# Reshaping a minibinder against an Emticicia soli protein

The target is the 3-coathanger stack domain-containing protein from Emticicia soli, possibly a single domain of it.

Target sequence: PTTKYLNNPTDNISSGSKTYKVGSTIIANNALENSQVNYQAGNAVVLNAGFEVKAGAVFKAEIKACAN

Starting binder: SRLADLSDEELERYFARIGSRFIRRAVERLRREGELSPGDRVVAELGPLEKLGPNRYRYSFSMTLKRPSGEELRMVVELFARRDRLPIAIIVRN

The two are predicted to dock like this:
Amino acid sequence: PTTKYLNNPTDNISSGSKTYKVGSTIIANNALENSQVNYQAGNAVVLNAGFEVKAGAVFKAEIKACAN
Amino acid sequence: SRLADLSDEELERYFARIGSRFIRRAVERLRREGELSPGDRVVAELGPLEKLGPNRYRYSFSMTLKRPSGEELRMVVELFARRDRLPIAIIVRN
């Protein structure tokens, strides 16, 4: 199972649409604005201190099984 | 306890606590960064918990900053959960 770290500032998203889909866990403290963003993980989405959903953002988090 | 063991009402309260924390943190950030001015209004909406299927739920919340100019700045969060996956796994840390 894959774990993905999404970190401020490197993974900040300021426009467009982005989906992260991983087999196990997304762990995030990044910032989202003016964007549509979806985190899909097989086991967990962990939103640490520092994670921000700012103006213009639509954020979705869901637990989904991954196809192989 | 496991989220799978909660009633729908208890599950909604769990997600409402998450939504309230998100909104509180967002307002605190706006104040700290000088983004709130006299005349601004903050409107928040929490829930309701929506059942999408036998084990699938959606909880949505949003916050809108309304400026006297008529400008609106909005964020929306949608959290999707399943009772048949353990642990349920949207975790928000302070």
């Amino acid at each position: 199972p894959t774990t993905k770290y999404l970190n401020n500032p490197t993974d900040n998203i300021s426009s467009g649409s982005k989906t992260y889909k991983v087999g196990s866990t997304i762990i995030a403290n990044n910032a989202l604005e003016n964007s549509q963003v979806n985190y899909q993980a097989g086991n967990a989405v962990v939103l640490n201190a520092g994670f921000e959903v700012k103006a213009g953002a639509v954020f979705k988090a869901e637990i989904k099984a991954c196809a192989n | 306890s496991r989220l799978a063991d909660l009633s729908d009402e208890e599950l909604e309260r769990y997600f409402a606590r998450i939504g309230s924390r998100f909104i509180r943190r967002a307002v605190e950030r706006l104040r700290r960064e000088g983004e709130l001015s006299p005349g601004d209004r903050v409107v928040a909406e929490l829930g309701p918990l929506e059942k999408l299927g036998p084990n699938r739920y959606r909880y949505s919340f949003s916050m809108t900053l309304k400026r006297p100019s008529g400008e609106e700045l909005r964020m929306v969060v949608e959290l999707f959960a399943r009772r048949d996956r353990l642990p349920i796994a949207i975790i928000v840390r302070n």

All structures and outcomes here come from computation, and no affinity has been measured.

## 1. L79M and F80T

What happens to binding if L79M and F80T enter the binder's fourth strand?

Result: Predicted binding decreases, and the starting design remains the incumbent, or best so far. Position 79 only grazes target Ala61 either way. Thr80 keeps the backbone hydrogen bond to Ala61 and the contact with target Glu62, but loses Phe80's packing on target Lys60. A ring may cover that lysine's hydrocarbon stem better, though the two substitutions cannot be separated.

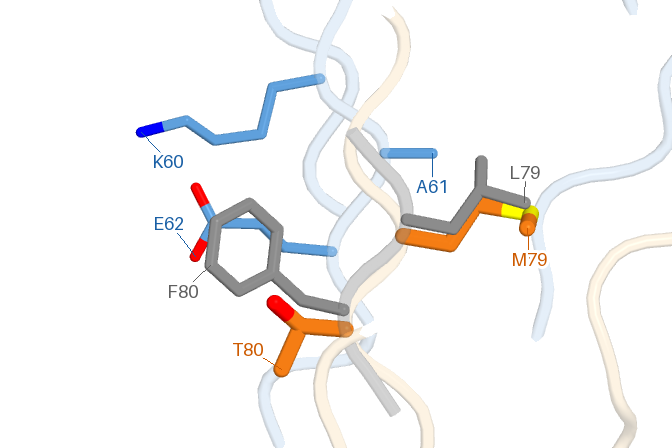
F80T and L79M beside target Lys60, Ala61 and Glu62, with old side chains gray, new ones orange and target residues blue. Here and below, any dashes link polar atoms that lie close in one sampled model; the description keeps to bonds found in a majority of the models.

## 2. R41V and L79V

Is binding diminished by R41V, in the first strand, with L79V?

Result: Yes, greatly, by prediction: the mutant has no reliable docked position. Arg41 had no consistent target contact and Leu79 very little, so direct contacts do not explain this. The binder's own fold may depend on one of them.

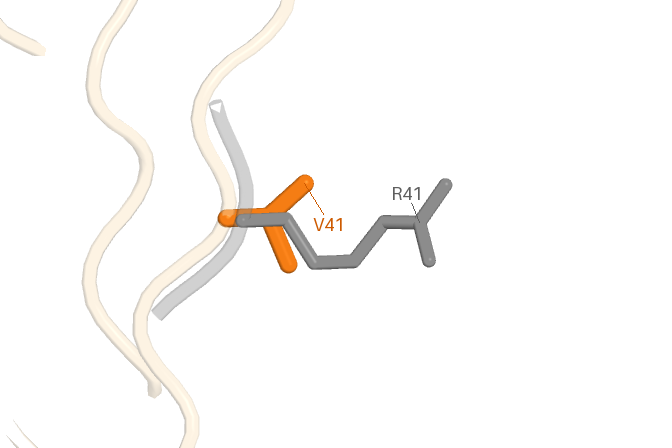
R41V, with the mutant superimposed on the earlier design's pose and no target residue near enough to show.

## 3. A26N

Does A26N, in the first helix, make a better or a worse binder?

Result: A better one, as modelled, and it becomes the incumbent. Ala26 had no lasting contact, whereas Asn26 hydrogen-bonds to the backbone of target Val53. Its amide plausibly anchors the helix to this loop, whose backbone offers polar partners. Binder Phe80 also gains a backbone bond to target Ile63, while binder Phe22 and Arg29 stop packing on target Leu47 and Glu52, respectively.

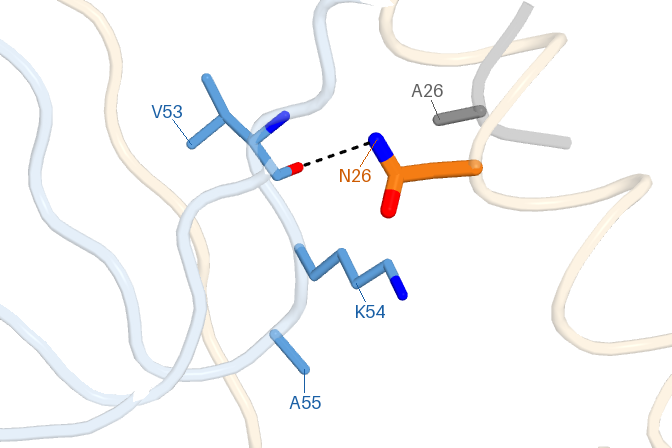
A26N beside target Val53, Lys54 and Ala55.

## 4. R25H and V77T

How does binding respond to R25H in the helix and V77T in the fourth strand?

Result: Predicted binding falls sharply. His25 loses arginine's faint contact with target Gly50 and Phe51. Val77 packed on target Val53 and Phe59, but Thr77 keeps only Phe59, and binder Asn26 loses its hydrogen bond. Threonine swaps a methyl for a hydroxyl, which probably suits this greasy patch poorly, although R25H may contribute.

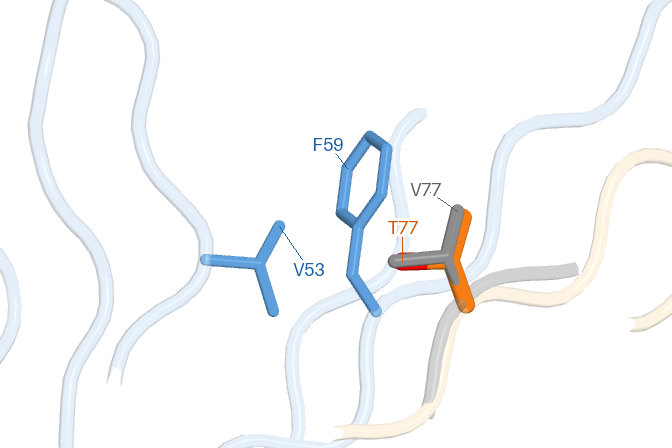
V77T beside target Val53 and Phe59.

## 5. R25L, R74V and L79K

Is binding weakened by R25L in the helix, with R74V and L79K in the fourth strand?

Result: Yes, the computed loss is large, and no dependable complex emerges. Arg74 made a backbone bond to target Gly56, while Arg25 and Leu79 only brushed the target. If Leu79 faces the binder's core, a charge there could be disruptive, but no single cause is established.

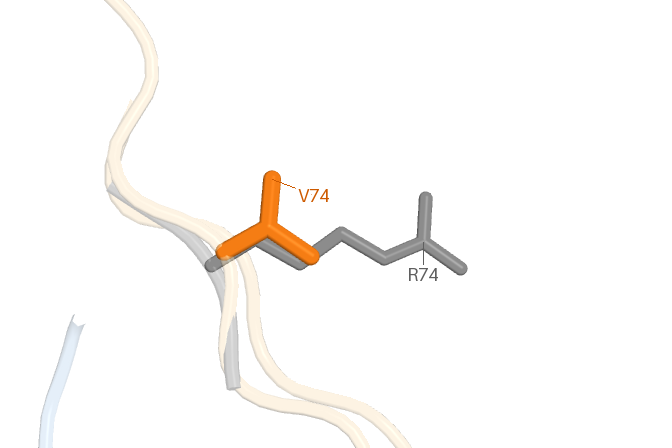
R74V, with the mutant overlaid on the earlier design's pose and no target residue within drawing range.

## 6. V92L

Does V92L, in the fifth strand, improve or worsen the binder?

Result: Neither; predicted binding stays comparable. The longer leucine reaches target Leu47, which Val92 did not consistently touch, and binder Arg93 gains packing on target Val46. These additions bring no clear benefit, and the incumbent keeps Val92.

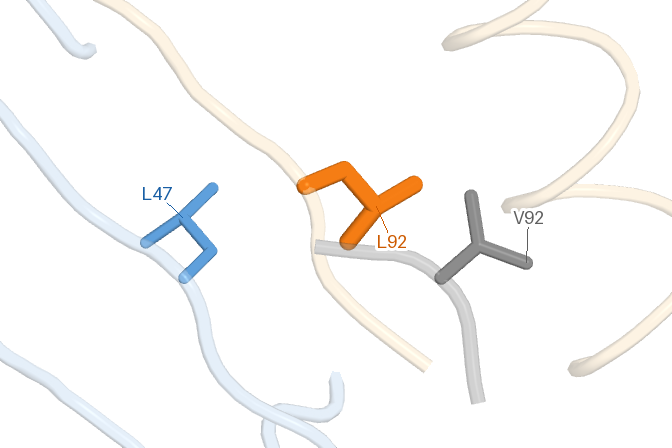
V92L beside target Leu47, with the old binder placed on the new pose.

## 7. F22M

What happens to binding with F22M in the helix?

Result: Predicted binding stays put, and the incumbent is unchanged. Methionine packs on target Phe51 and Val53 just as phenylalanine did, suggesting that a flexible hydrophobic chain can stand in for the ring.

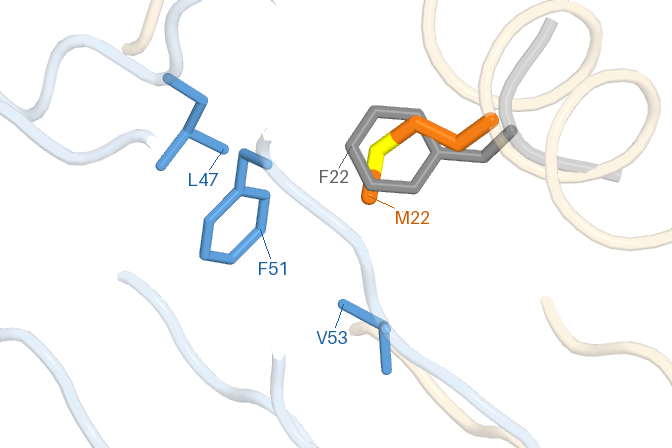
F22M beside target Leu47, Phe51 and Val53.

## 8. S20L, F22M and I91A

Is binding diminished by S20L and F22M in the helix, with I91A in the fifth strand?

Result: No, it is predicted to be enhanced, and all three enter the incumbent. Position 20 stays off the interface, and Met22 packs on target Phe51 but no longer Val53. Ala91 keeps the backbone bond to target Leu47 and adds packing on Asn48. Binder Leu73 and Met75 gain contacts along the target's Lys54–Gly56 loop. A smaller residue at 91 may let the strand settle better, but S20L could also act through the fold.

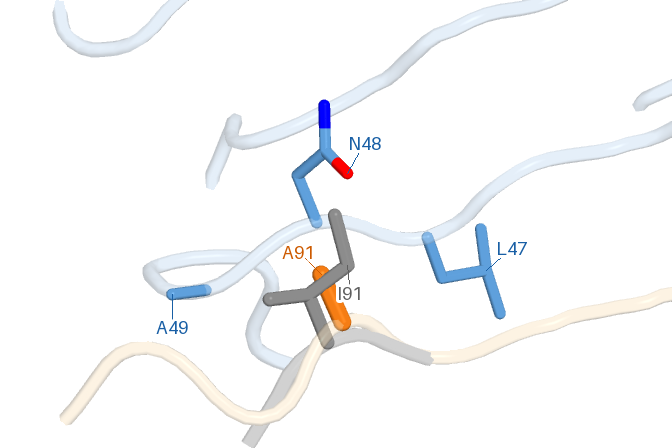
I91A beside target Leu47, Asn48 and Ala49.

## 9. M75Y and I88A

Do M75Y in the fourth strand and I88A in the following loop give a better or a worse binder?

Result: A worse one, by prediction. Tyr75 retains methionine's contacts with target Val53 and Lys54. Ala88 gives up packing on target Ala61 and Ile63 and merely skims Asn43 to Val45. Binder Leu86 and Ala89 lose backbone bonds to target Asn43 and Leu47, respectively. The loop may have shifted unfavorably, though the tyrosine could share responsibility.

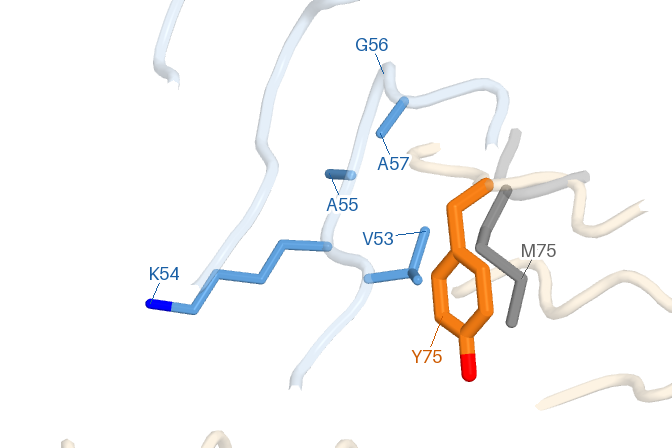
M75Y beside target Val53, Lys54, Ala55, Gly56 and Ala57.

## 10. V76Y and A91D

Suppose the fourth strand takes V76Y and the fifth A91D: what happens to binding?

Result: Modelled binding holds about level, and neither is kept. Tyr76 preserves the backbone bonds to target Ala57 and Phe59 and the packing on Val58. Asp91 retains alanine's contacts and adds a backbone bond to target Ala49. Both positions bond through the main chain, which may explain their tolerance of this pair.

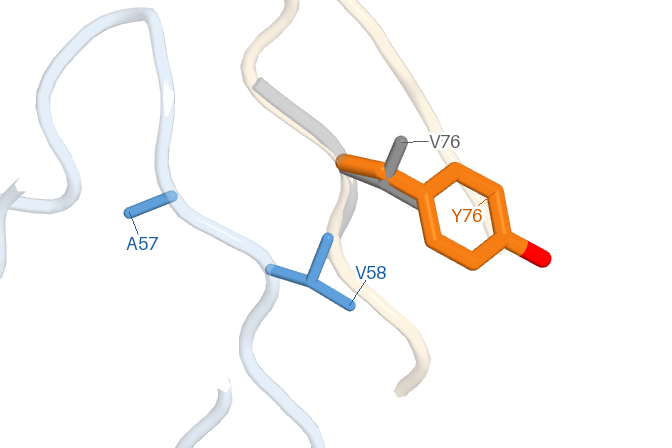
V76Y beside target Ala57 and Val58.

## 11. E78L

Is binding diminished by E78L in the fourth strand?

Result: Yes, the predicted drop is large. Leucine keeps the backbone bonds to target Phe59 and Ala61 and still packs on Lys60. Only binder Leu73's contact with target Gly56 disappears, which hardly explains the size. Removing a negative charge beside the positive Lys60 is a plausible cause.

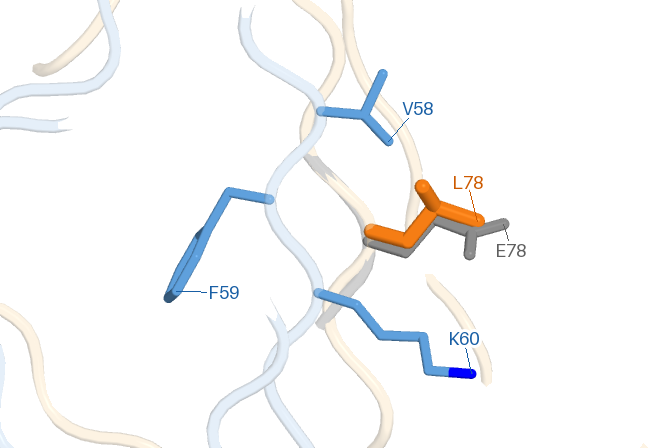
E78L beside target Val58, Phe59 and Lys60.

## 12. I88T and V92L

Do I88T in the loop and V92L in the fifth strand help or harm the binder?

Result: They help, as computed, and both join the incumbent. Thr88 relinquishes target Ala61 and Ile63, while Leu92 reaches target Leu47. Binder Ile90 now packs on target Ala61, binder Met22 reaches target Val53, and binder Glu78 forms a salt bridge with target Lys60. Binder Leu73 and Met75 lose their Lys54–Gly56 contacts. V92L alone was neutral in an earlier background, so the gain may depend on the combination.

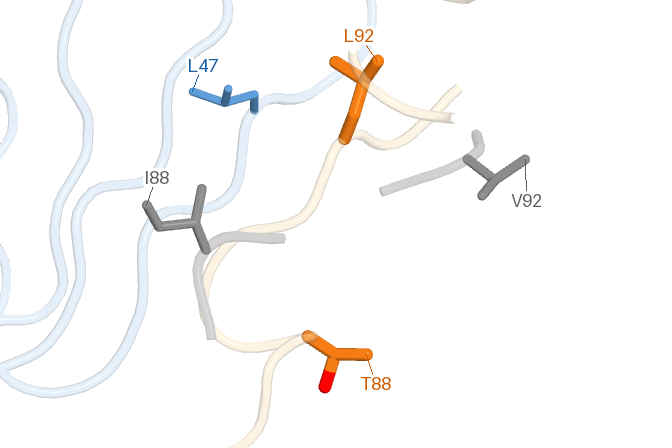
I88T and V92L with target Leu47, the old binder superimposed on the new pose.

## 13. N26Q, R74L and A89I

What becomes of binding with N26Q in the helix, R74L in the fourth strand and A89I in the loop?

Result: Predicted binding decreases steeply. The longer Gln26 rests on target Lys54 instead of bonding to Val53's backbone. Leu74 keeps the backbone bond to target Gly56. Ile89 loses alanine's backbone bond to target Val45 and its packing on Ile63, and binder Ile90 loses target Ala61 and Ile63. Extra bulk at either 26 or 89 could upset a close fit.

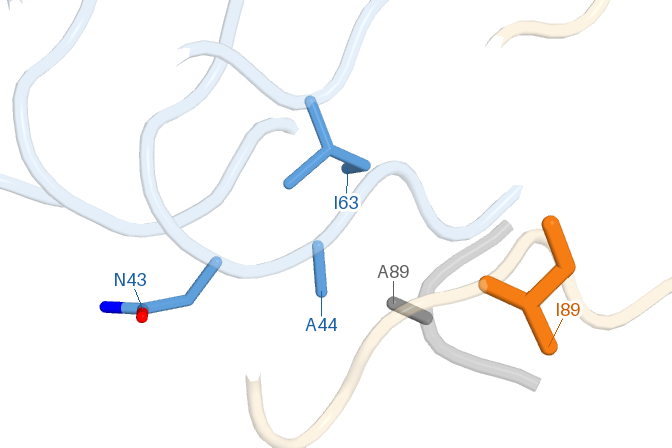
A89I beside target Asn43, Ala44 and Ile63.

## 14. A91I and L92V

Is binding reduced when A91I and L92V restore the fifth strand's starting residues?

Result: Yes, markedly, in the prediction. Ile91 keeps the backbone bonds to target Val45 and Leu47 and adds packing on Val46, while Val92 still touches Leu47. Binder Met22 shifts from target Val53 to Leu47. The contacts give no clear explanation, but Ala91 and Leu92 evidently suit this background better as a pair.

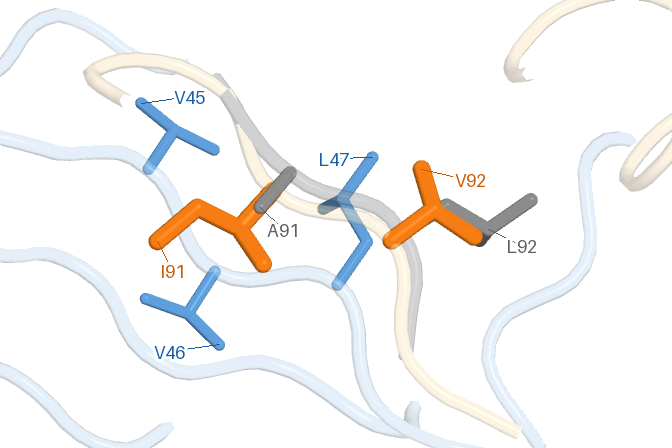
A91I and L92V beside target Val45, Val46 and Leu47.

## 15. E78D and L92Y

Do E78D in the fourth strand and L92Y in the fifth make a better or a worse binder?

Result: A much worse one, as modelled. Asp78 keeps its backbone bonds but loses the salt bridge to target Lys60, perhaps because it is too short. Tyr92 loses leucine's packing on target Leu47. Either loss could matter.

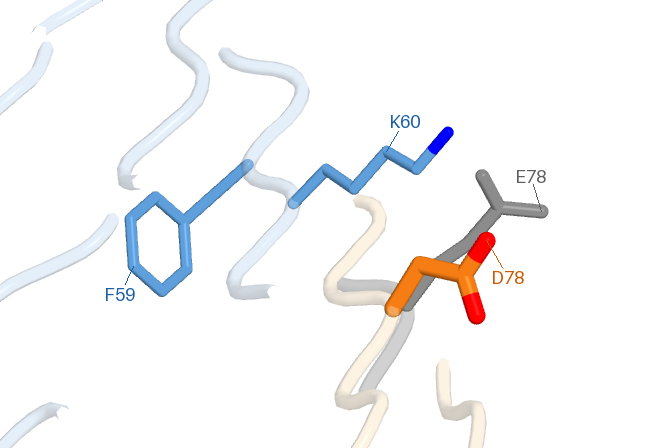
E78D beside target Phe59 and Lys60.

## 16. M22L, R74D and I90L

What happens to binding with M22L in the helix, R74D in the fourth strand and I90L in the fifth?

Result: Computed binding drops heavily. Leu22 holds target Phe51 but loses Val53. Asp74 reverses the charge while keeping the backbone bond to target Gly56. Leu90 leaves target Ala61 and Ile63 and only grazes Leu47, and binder Glu78 loses its salt bridge. Side-chain shape may matter at 90, though its effect is not isolated.

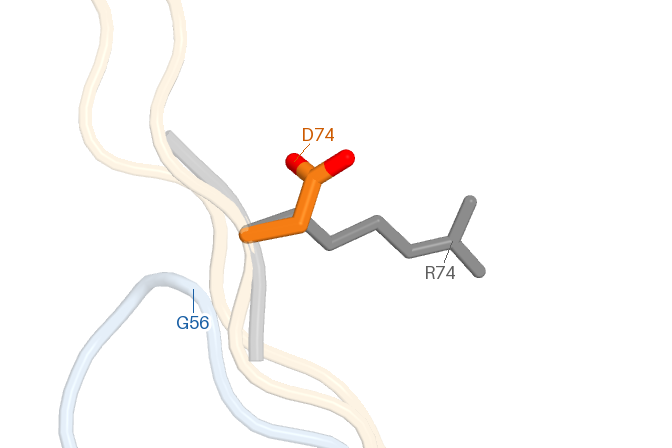
R74D beside target Gly56.

## 17. R85M

Is binding diminished by R85M in the loop before the fifth strand?

Result: Yes, it is expected to weaken. Methionine packs on target Ile63 as arginine did, and binder Arg29 gains packing on target Glu52, so contacts do not account for the decline. Arginine's charge or hydrogen-bonding capacity may be useful here.

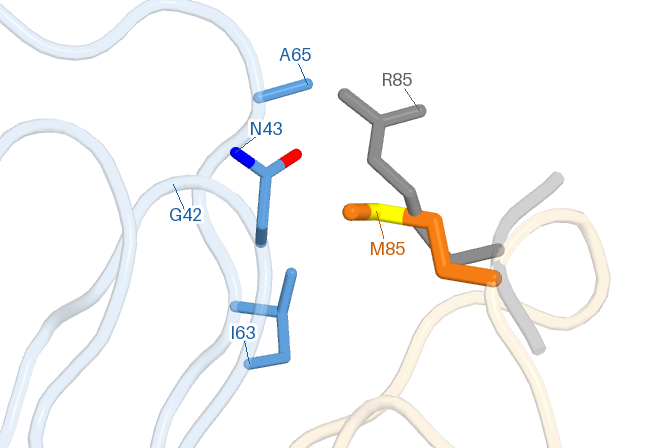
R85M beside target Gly42, Asn43, Ile63 and Ala65.

## 18. V76I, R93M and N94V

Does V76I, with R93M and N94V at the C-terminus, yield a better or a worse binder?

Result: A far worse one, by prediction. Ile76 preserves valine's contacts, and position 94 still only brushes target Ala49. Met93 keeps packing on target Asn48 but loses Val46 and the backbone bonds to Leu47 and Ala49, suggesting that the strand's end frays. Binder Glu78's salt bridge also disappears. The blame cannot be assigned to one substitution.

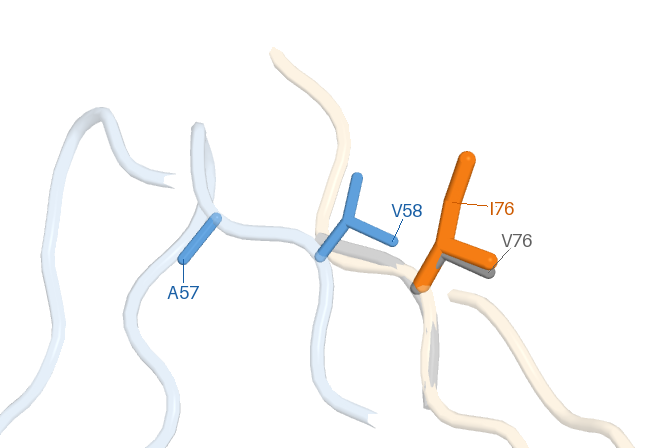
V76I beside target Ala57 and Val58.

## 19. R74M, F80Y and N94E

How does binding respond to R74M and F80Y in the fourth strand, with N94E at the C-terminus?

Result: Predicted binding falls a long way. All three positions keep their contacts, including the ring's packing on target Lys60 and Glu62. However, binder Glu78 loses its salt bridge and binder Arg82 leaves target Ile63. The local contacts do not reveal why; the mutant's more negative charge is one possibility.

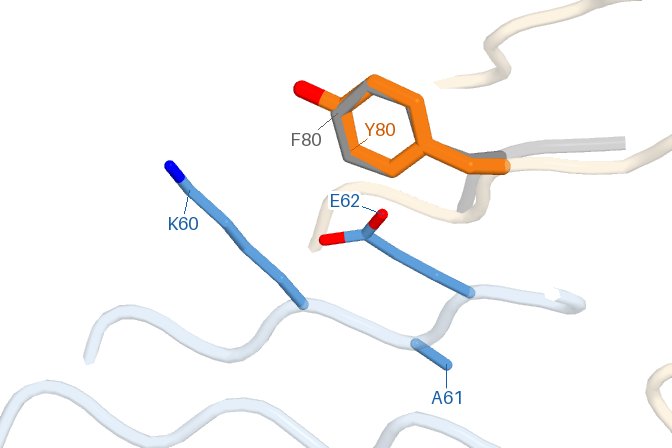
F80Y beside target Lys60, Ala61 and Glu62.

## What the target favors

The best design is mutant 12, which carries S20L, F22M, A26N, I88T, I91A and V92L. It has a confidently modelled interface and is predicted to bind far better than the starting design.

Final binder: SRLADLSDEELERYFARIGLRMIRRNVERLRREGELSPGDRVVAELGPLEKLGPNRYRYSFSMTLKRPSGEELRMVVELFARRDRLPTAIALRN

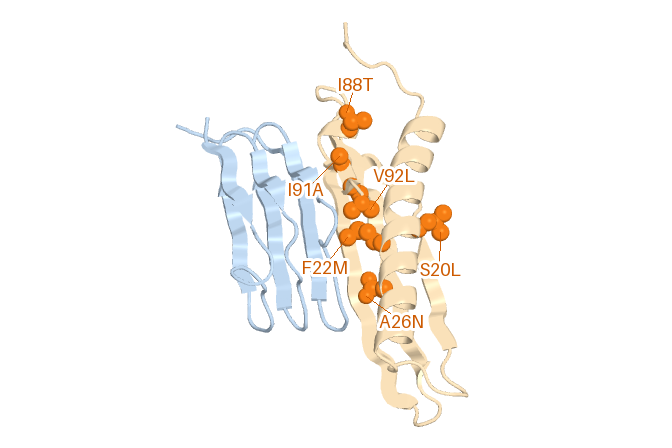
The final complex, with the target pale blue, the binder pale orange and side chains that differ from the start as orange spheres.

The predictions favor a binder that pairs backbones with two target edges. Binder positions 74, 76, 78 and 80 bond along target Gly56 to Ala61, while 89, 91 and 93 bond along Val45 to Ala49.

Hydrophobic side chains fill in around them: binder Met22 (phenylalanine also served) on target Phe51 and Val53, binder Met75 and Val77 around target Val53 and Phe59, binder Ile90 on target Ala61 and Ile63, and binder Leu92 on target Leu47. The favored polar anchors are Asn26, bonding to target Val53's backbone, and Glu78, pairing with target Lys60. Binder Phe80 lies over target Lys60 and Glu62, and binder Arg29 forms a salt bridge with target Glu52.

Single substitutions argue against leucine at 78 and methionine at 85. Combined substitutions suggest, less firmly, keeping 89 and 91 small, keeping 77 nonpolar, and retaining binder Arg74, Leu79 and Arg93. Added contacts alone do not ensure better predicted binding.